The target is the transcription antitermination protein NusB, from Pseudomonadota.

Target sequence: MRSPASAWRCLSISQVLELTELASVSRHLARRCAAQALYQWMMTGQPTAEIESAFISDDGLSDSDISYFRHLIEAIPERRDALEQRLHGMIERPLSQLDPVERAILLIGAYEILFRPDIPNGVAINEAIEIAHLFGATDSFKFVNGVLDRLAGEPRDI

Starting binder: QIKFIIRNKEILEYYKGDLKEDQGAYAILKEFIEENGSNPRLEKRLNQLKVYIEQMAKDIKKYQ

Predicted starting complex, target first:
């Protein structure tokens, strides 16, 4: 009888890639892609379904990265008003005056803090900071950290 | 101060779990490639896992 490890040998290419979809790298990559897609959505007004399709069609995004990416791109625009209202209370100036990259990152972080109790708040904040290091200005991560830490200190209204 | 210390421990344990997840996925994918052959999609995923595992291990070490 074969060991549990040898059961993987019977999978198709698509099946083995799907098994790696649950790995944390898929969620990490999904957040990065979602930040770029939300930036495009805010800057262009393009329907999110079209933006989603373009990112999924890109050879840079595998089938296994799609699940959480699609979730974020669908859930966050639907909840934009609620997310921005909560973020507005944490920032001294209007959200429209923020750098669009910072706004996209804050929407993802706020969504996870407010609507994803399975993700610890510290993890959501750390993931947002990593995106800010990749795409934001030199000190954007400090701003993102301050806003989301303040948000995480408030009770959820679910 | 105590809340931040507890949160840091939770973050560390969460990412240790993520590291184990990613290491498991890498091992499965590498074994599949060795037995079935490779293609560009498999190699891309394997490299993504390798790079992320290495970065996560470095980050976890810094917090210990």
């Amino acid at each position: 009888m074969r060991s549990p490890a040898s059961a993987w040998r019977c999978l198709s290419i698509s099946q083995v890639l799907e098994l790696t979809e649950l790995a944390s790298v898929s969620r990490h990559l999904a957040r990065r892609c979602a930040a770029q897609a939300l930036y495009q959505w805010m800057m262009t007004g393009q329907p999110t379904a079209e933006i989603e399709s373009a990112f999924i069609s890109d050879d840079g995004l595998s089938d296994s990265d799609i699940s959480y990416f699609r979730h974020l791109i669908e859930a966050i625009p639907e909840r934009r008003d609620a997310l921005e209202q909560r973020l507005h209370g944490m920032i001294e100036r209007p959200l429209s005056q923020l750098d669009p990259v910072e706004r996209a990152i804050l929407l993802i972080g706020a969504y996870e803090i407010l609507f994803r109790p399975d993700i610890p708040n510290g993890v959501a904040i750390n993931e947002a900071i990593e995106i800010a290091h990749l795409f934001g200005a030199t000190d954007s991560f400090k701003f993102v950290n301050g806003v989301l830490d303040r948000l995480a200190g408030e009770p959820r209204d679910i | 101060q105590i809340k931040f210390i507890i949160r840091n421990k939770e973050i560390l344990e969460y990412y240790k779990g993520d590291l184990k997840e990613d290491q498991g996925a890498y091992a499965i994918l590498k074994e599949f490639i060795e037995e079935n052959g490779s293609n560009p999609r498999l190699e891309k995923r394997l490299n993504q896992l390798k790079v992320y595992i290495e970065q996560m291990a470095k980050d976890i070490k810094k917090y210990q």

All structures and binding changes described here are computed predictions, and none has been checked by experiment.

What happens when the starting binder receives D18→R + R45→E? Binder D18, on helix 1, lies against target S24 and forms a salt bridge with R27. Binder R45, on helix 2, touches target L17, hydrogen-bonds to T20, S26 and S64, and pairs with D65.

The design is predicted to bind worse, so the starting binder remains the parent, the sequence that receives the next mutations. No reliable binding arrangement emerges. Both charge reversals probably turn attraction into repulsion.

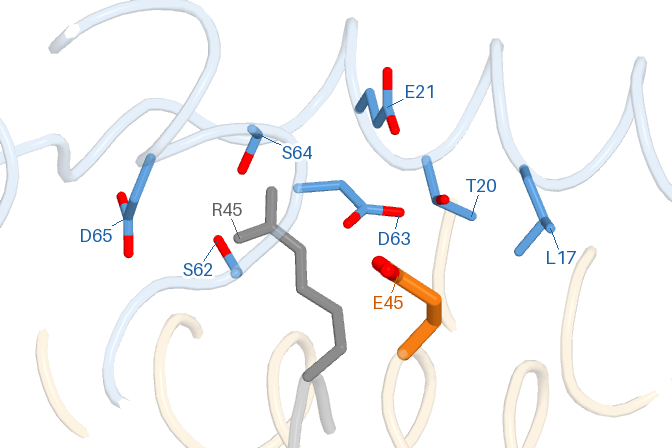
R45→E near target L17, T20, S64 and D65, with the old side chain gray, the new one orange and target residues blue. In every panel, a dashed line is a polar contact in that particular model; the text follows the consensus of the predictions, so the two can differ.

How does Y15→K + R45→F fare? On helix 1, binder Y15 rests against target V123 and N126 and hydrogen-bonds to N126 and E127, while R45 holds the polar network just described.

This pair is inferior by the score and is dropped. The binder cannot be placed with confidence. Phenylalanine lacks arginine's charge and hydrogen-bond donors, and lysine lacks tyrosine's ring, so either loss could be responsible.

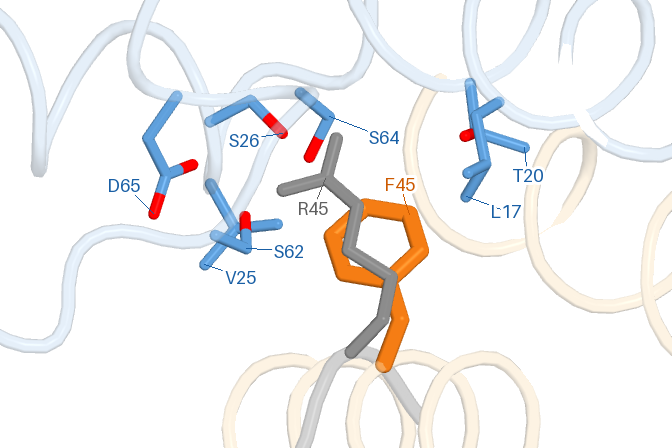
R45→F beside target L17, T20, S26, S64 and D65.

What follows from I11→L + Y14→F on helix 1? Binder I11 meets target G122, and Y14 covers target P120 and V123.

The mutations are predicted to be damaging, and the parent stays. Although both are conservative, the modelled complex becomes uncertain. The patch may need isoleucine's particular branching or tyrosine's hydroxyl, though the contacts show no hydrogen bond for the latter.

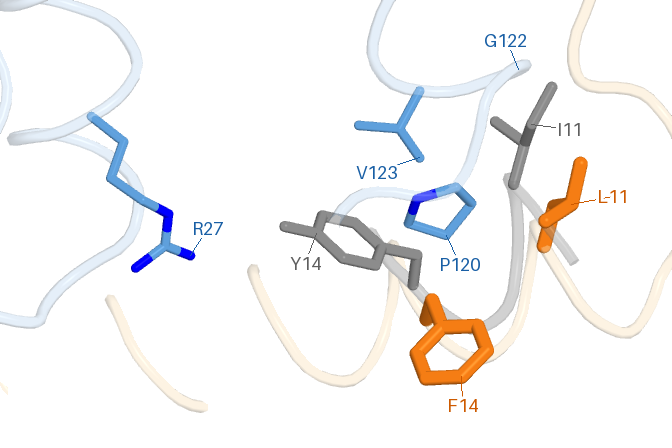
I11→L + Y14→F laid onto the parent's pose, near target P120, G122 and V123.

Does D18→E + Y63→F alter binding? Binder D18 contacts target S24 and R27, whereas Y63, near the end of helix 2, has no consistent partner.

The pair is predicted to be tolerated, with about the same result as the parent, and is not kept. E18 still touches target S24 but loses the salt bridge, F63 remains unengaged, and binder Y52 leaves target S24 and H28. The bridge to target R27 appears dispensable.

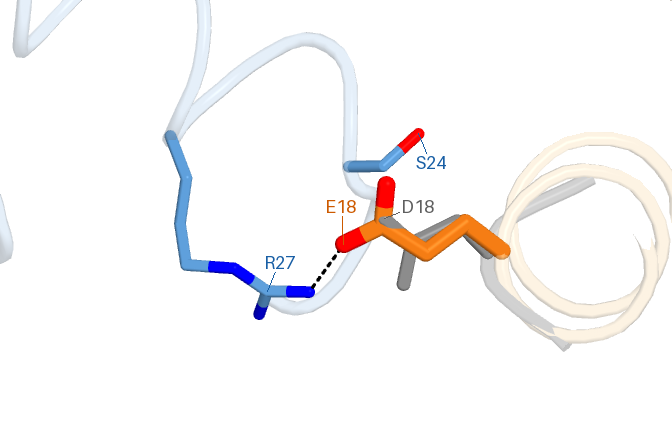
D18→E next to target S24 and R27.

What about E21→D + D22→Q, midway along helix 1? Binder E21 pairs with target R27, and D22 hydrogen-bonds to target S24 and to the backbone of S24 and V25.

Predicted binding is essentially unchanged, so the parent stands. The binder shifts, with D21 grazing target A23 and Q22 still bonding to S24 and V25. Salt bridges to target R27 and R9 disappear, perhaps offset by new packing on G122, P120 and N126.

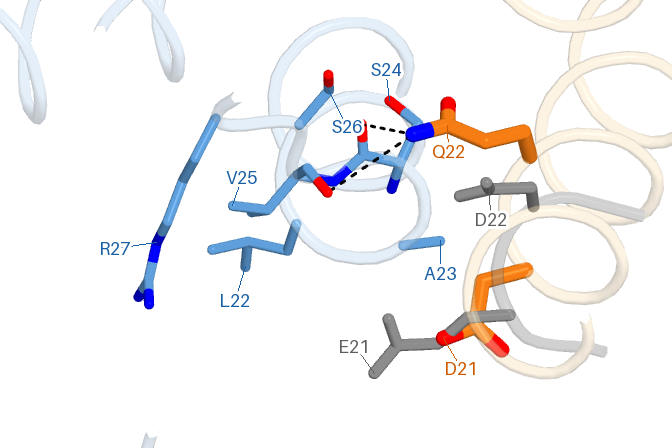
E21→D + D22→Q near target A23, S24, V25 and R27.

How does the binder respond to Y15→E + L29→A? Its Y15 bonds to target N126 and E127, and its L29, further along helix 1, touches target V16.

It is predicted to bind worse, and neither mutation is retained. No dependable pose is found. Glutamate would put a negative charge beside target E127, and alanine would give up hydrophobic contact, so both are plausible causes.

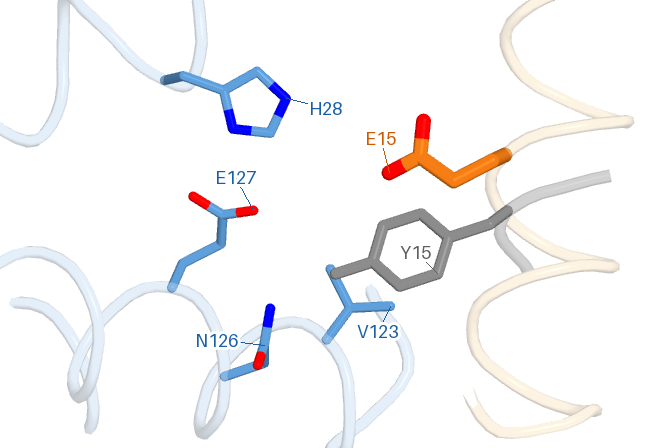
Y15→E among target H28, V123, N126 and E127.

What does Y52→K + Y63→F do on helix 2? Binder Y52 lies against target S24, V25 and H28, while Y63 makes no lasting contact.

The design is superior by the score and becomes the parent. In a shifted pose, K52 touches target L22, bonds to the S26 backbone and forms a salt bridge with D65, while F63 reaches target N126. Both bridges to target R27 are lost. Since Y63→F brought no gain alongside D18→E, lysine's charge pairing is the likelier contributor, though it is not tested alone.

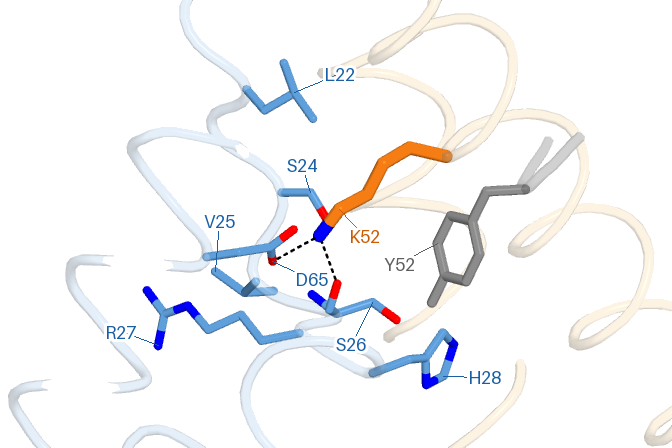
Y52→K with target L22, S24, S26, H28 and D65.

Where does I28→E + D59→L leave this parent? Binder I28, on helix 1, contacts target W8 and T20, and binder D59, on helix 2, hydrogen-bonds to target H28.

The two are about level by the score, and the parent is kept. E28 still meets target W8, and L59 rests on target H28 and E130. Binder D22 gains hydrogen bonds while some packing elsewhere is lost, which may amount to an even trade.

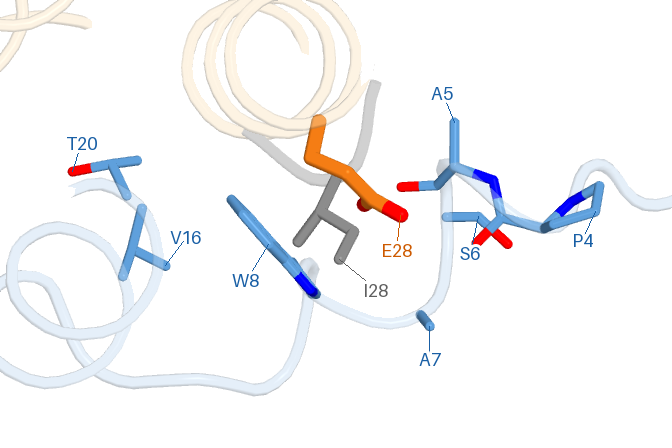
I28→E near target W8, V16 and T20.

What is the effect of E10→L + I11→Q, early in helix 1? Binder E10 touches target P120, and I11 now sits against target G122, V123 and N126.

The pair is predicted to be severely damaging and is discarded. The binder has no convincing placement. A polar amide probably suits the site of I11 poorly, consistent with the setback involving I11→L, although E10→L may contribute.

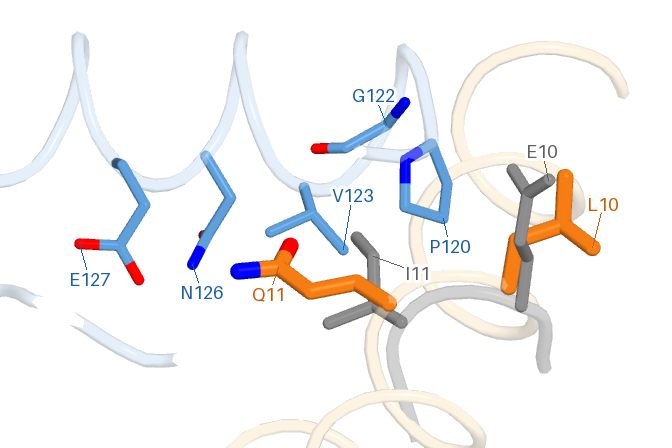
E10→L + I11→Q laid onto the parent's pose, beside target P120, G122, V123 and N126.

How does Y14→I + L42→S compare? Binder Y14 covers target V25, P120 and V123, while L42, on helix 2, meets target I13 and L17.

This design is predicted to bind far worse, leaving the parent in place. Its position on the target is unresolved. Smaller side chains likely strip packing from two separate hydrophobic patches.

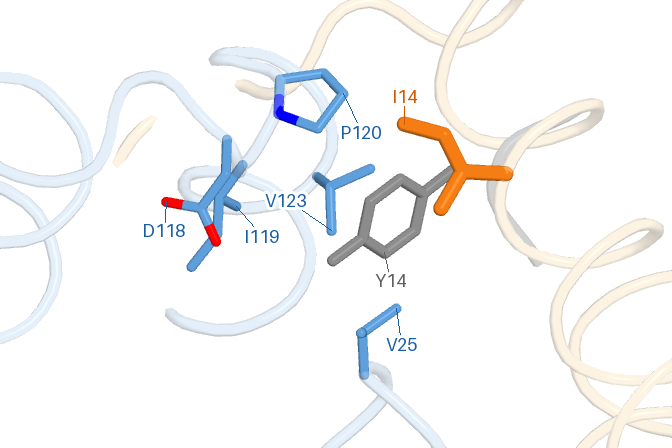
Y14→I laid onto the parent's pose, near target V25, P120 and V123.

What comes of K3→F + Y15→A? Binder K3, at the start of helix 1, only brushes target D149, whereas Y15 hydrogen-bonds to target N126 and E127.

By the score it is far inferior, and it is set aside. No trustworthy complex is modelled. Losing tyrosine's bonds is the likelier cause, given the marginal contact of K3 and the setbacks of earlier designs lacking Y15.

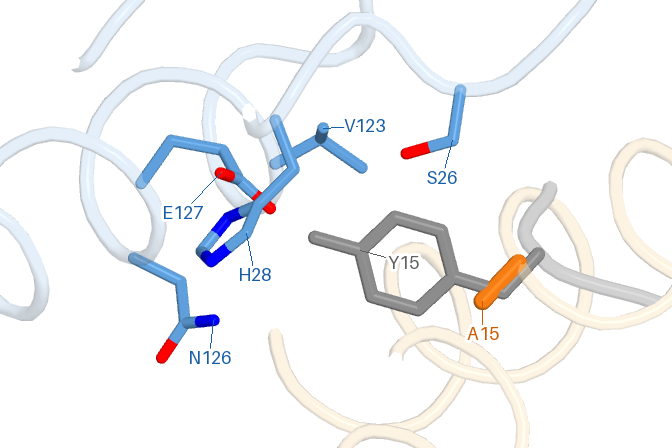
Y15→A facing target V123, N126 and E127.

How does N36→W + R45→L turn out? Binder N36, at the end of helix 1, hardly reaches target R9. R45 now bonds to the backbone of target L17 and T20, touches L17 and L22, and pairs with D63.

Binding is predicted to be worse, so the parent continues. The pose is again uncertain. Like phenylalanine before it, leucine offers only nonpolar surface, suggesting that this site needs arginine's polar tip, though the bulky tryptophan could also matter.

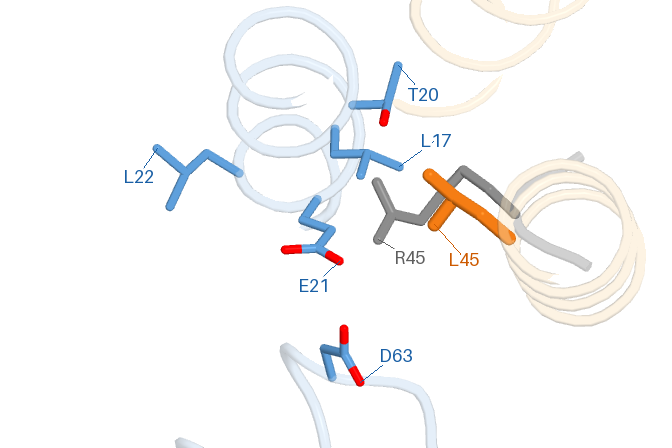
R45→L beside target L17, T20, L22 and D63.

Does G37→S + D59→N make a difference? Binder G37 lies in the loop between the helices without a regular partner, and binder D59 bonds to target H28.

The mutations are predicted to be tolerated, but bring no clear gain and are not adopted. S37 stays unengaged, and N59 only skims target N126 and E127. As with D59→L, the hydrogen bond to target H28 seems expendable.

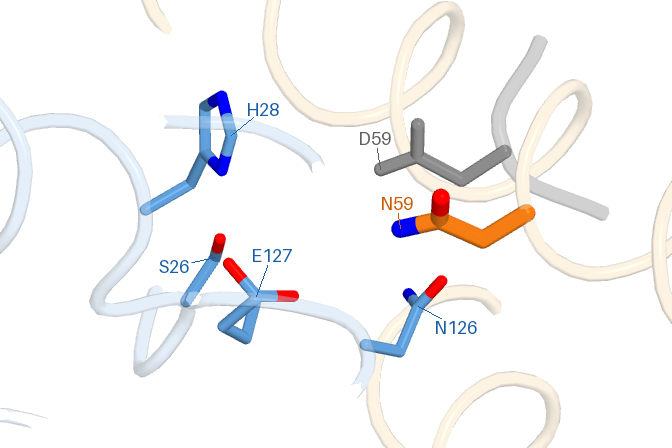
D59→N near target H28, N126 and E127.

What results from E21→G + Q55→Y? Binder E21 now just grazes target A23, and Q55, on helix 2, scarcely reaches target H28.

This pair is predicted to be strongly advantageous, and the design becomes the parent. Y55 lies against target H28, G21 lightly meets target A23 and S24, and binder D22 gains hydrogen bonds to target S24 and S26. The ring probably supplies broader packing, while glycine may make room for the target loop. Their shares cannot be separated.

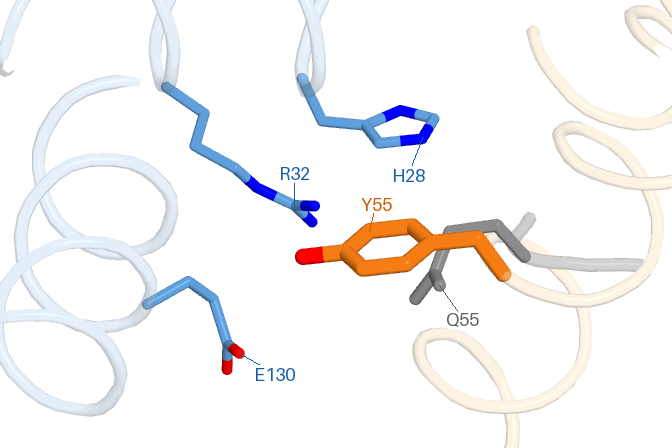
Q55→Y with target H28, R32 and E130.

What does Y14→E + Y15→M do to this parent? Binder Y14 rests on target P120 and V123, while Y15 touches target V123 and E127 and bonds to N126 and E127.

The design is predicted to bind far worse and is dropped. The binder shifts, with E14 near the like-charged target E127 and M15 against target E130. Binder I11 leaves target G122 and V123 for I129. New contacts with target R32 and H133 apparently cannot make up for the repulsion and the missing rings.

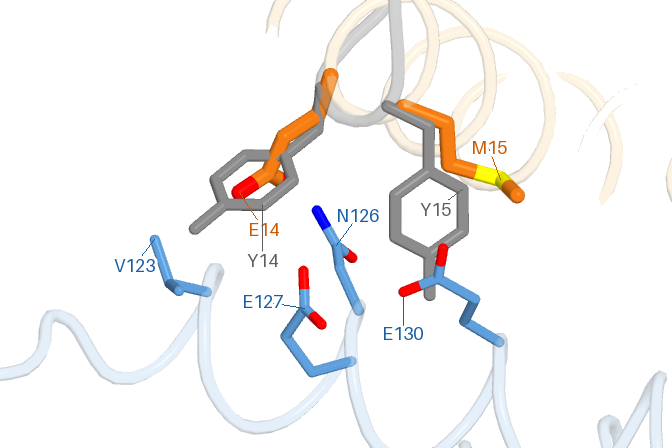
Y14→E + Y15→M near target V123, N126, E127 and E130, with the parent laid onto the new pose.

How does D18→E + G21→E perform? Binder D18 now touches target S26, and G21 lies at the edge of target A23 and S24.

It is much inferior by the score, and the parent holds. Both glutamates meet target V25, and E18 also touches S26, while binder F32 loses packing on target W8 and binder R45 on target T20. These contacts do not readily explain so large a drop. D18→E was tolerated in an earlier parent, which hints that glycine at position 21 matters.

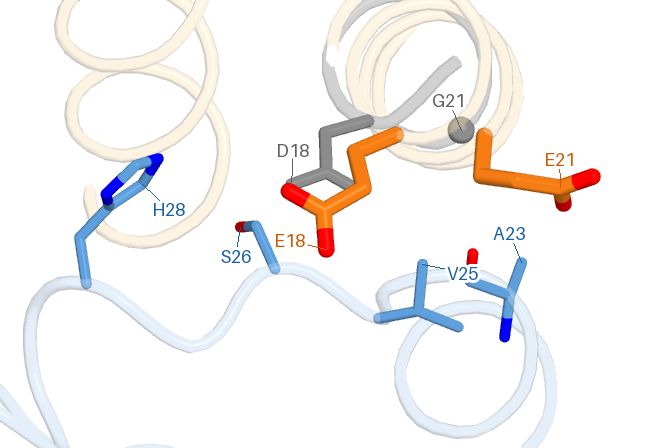
D18→E + G21→E beside target A23, V25, S26 and H28.

What happens with D22→H + D59→Q? Binder D22 hydrogen-bonds to target S24 and S26, and binder D59 now sits near target E127 and E130, which share its charge.

The design is predicted to bind better and takes over as parent. H22 lies along target S24, V25 and S26 and bonds to the S24 backbone. Q59 hydrogen-bonds to target N126 and E130. Histidine likely adds packing, while glutamine replaces repulsion with bonds. Removing this charge made little difference earlier, possibly because binder D59 then bonded to target H28, or because leucine and asparagine made no such new bonds.

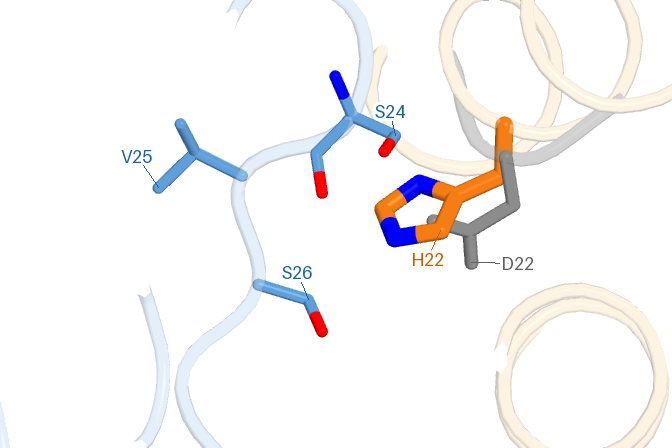
D22→H against target S24, V25 and S26.

What is the outcome of R41→L + Y55→N on helix 2? Binder R41 touches target L17, while Y55 lies against target H28 and E127 and hydrogen-bonds to E127.

The pair is predicted to be highly damaging and is not carried forward. L41 hardly reaches target L17, and N55 has no stable partner. Both side chains are probably too short, and the result fits a substantial role for the tyrosine.

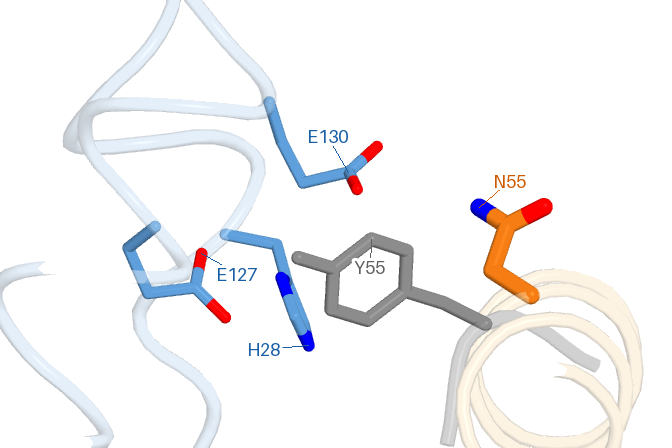
Y55→N near target H28, E127 and E130.

The best design overall carries E21→G + D22→H + Y52→K + Q55→Y + D59→Q + Y63→F. It is predicted to bind far better than the starting binder, with a confidently modelled interface.

Final binder: QIKFIIRNKEILEYYKGDLKGHQGAYAILKEFIEENGSNPRLEKRLNQLKVKIEYMAKQIKKFQ

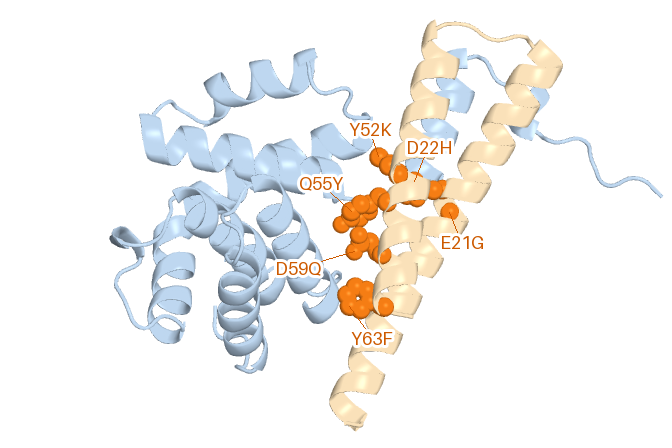
The whole final complex, with the target pale blue, the binder pale orange and side chains that differ from the start as orange spheres.

Because the mutations come in pairs, the needs of single positions are inferences. On binder helix 1, the predictions favor branched I11 and aromatic Y14 against target P120, G122 and V123, with Y15 bonding to target N126 and E127. Beside the target's S24 to S26 loop, they favor a tiny residue at 21 and a polar ring at 22. Hydrophobic binder L29, F32 and L42 cover target I13, V16 and L17.

On helix 2, the predictions favor long, positive side chains at 45 and 52, paired with target E21 and D65. They also favor tyrosine at 55 against target H28 and E127, and a long, neutral amide at 59 for target N126 and E130. Salt bridges to target R27 appear optional. The changes to avoid, by these predictions, are replacing binder I11, Y14, Y15 or R45, shrinking the side chains that provide packing, and placing acidic residues beside target D65, E127 or E130.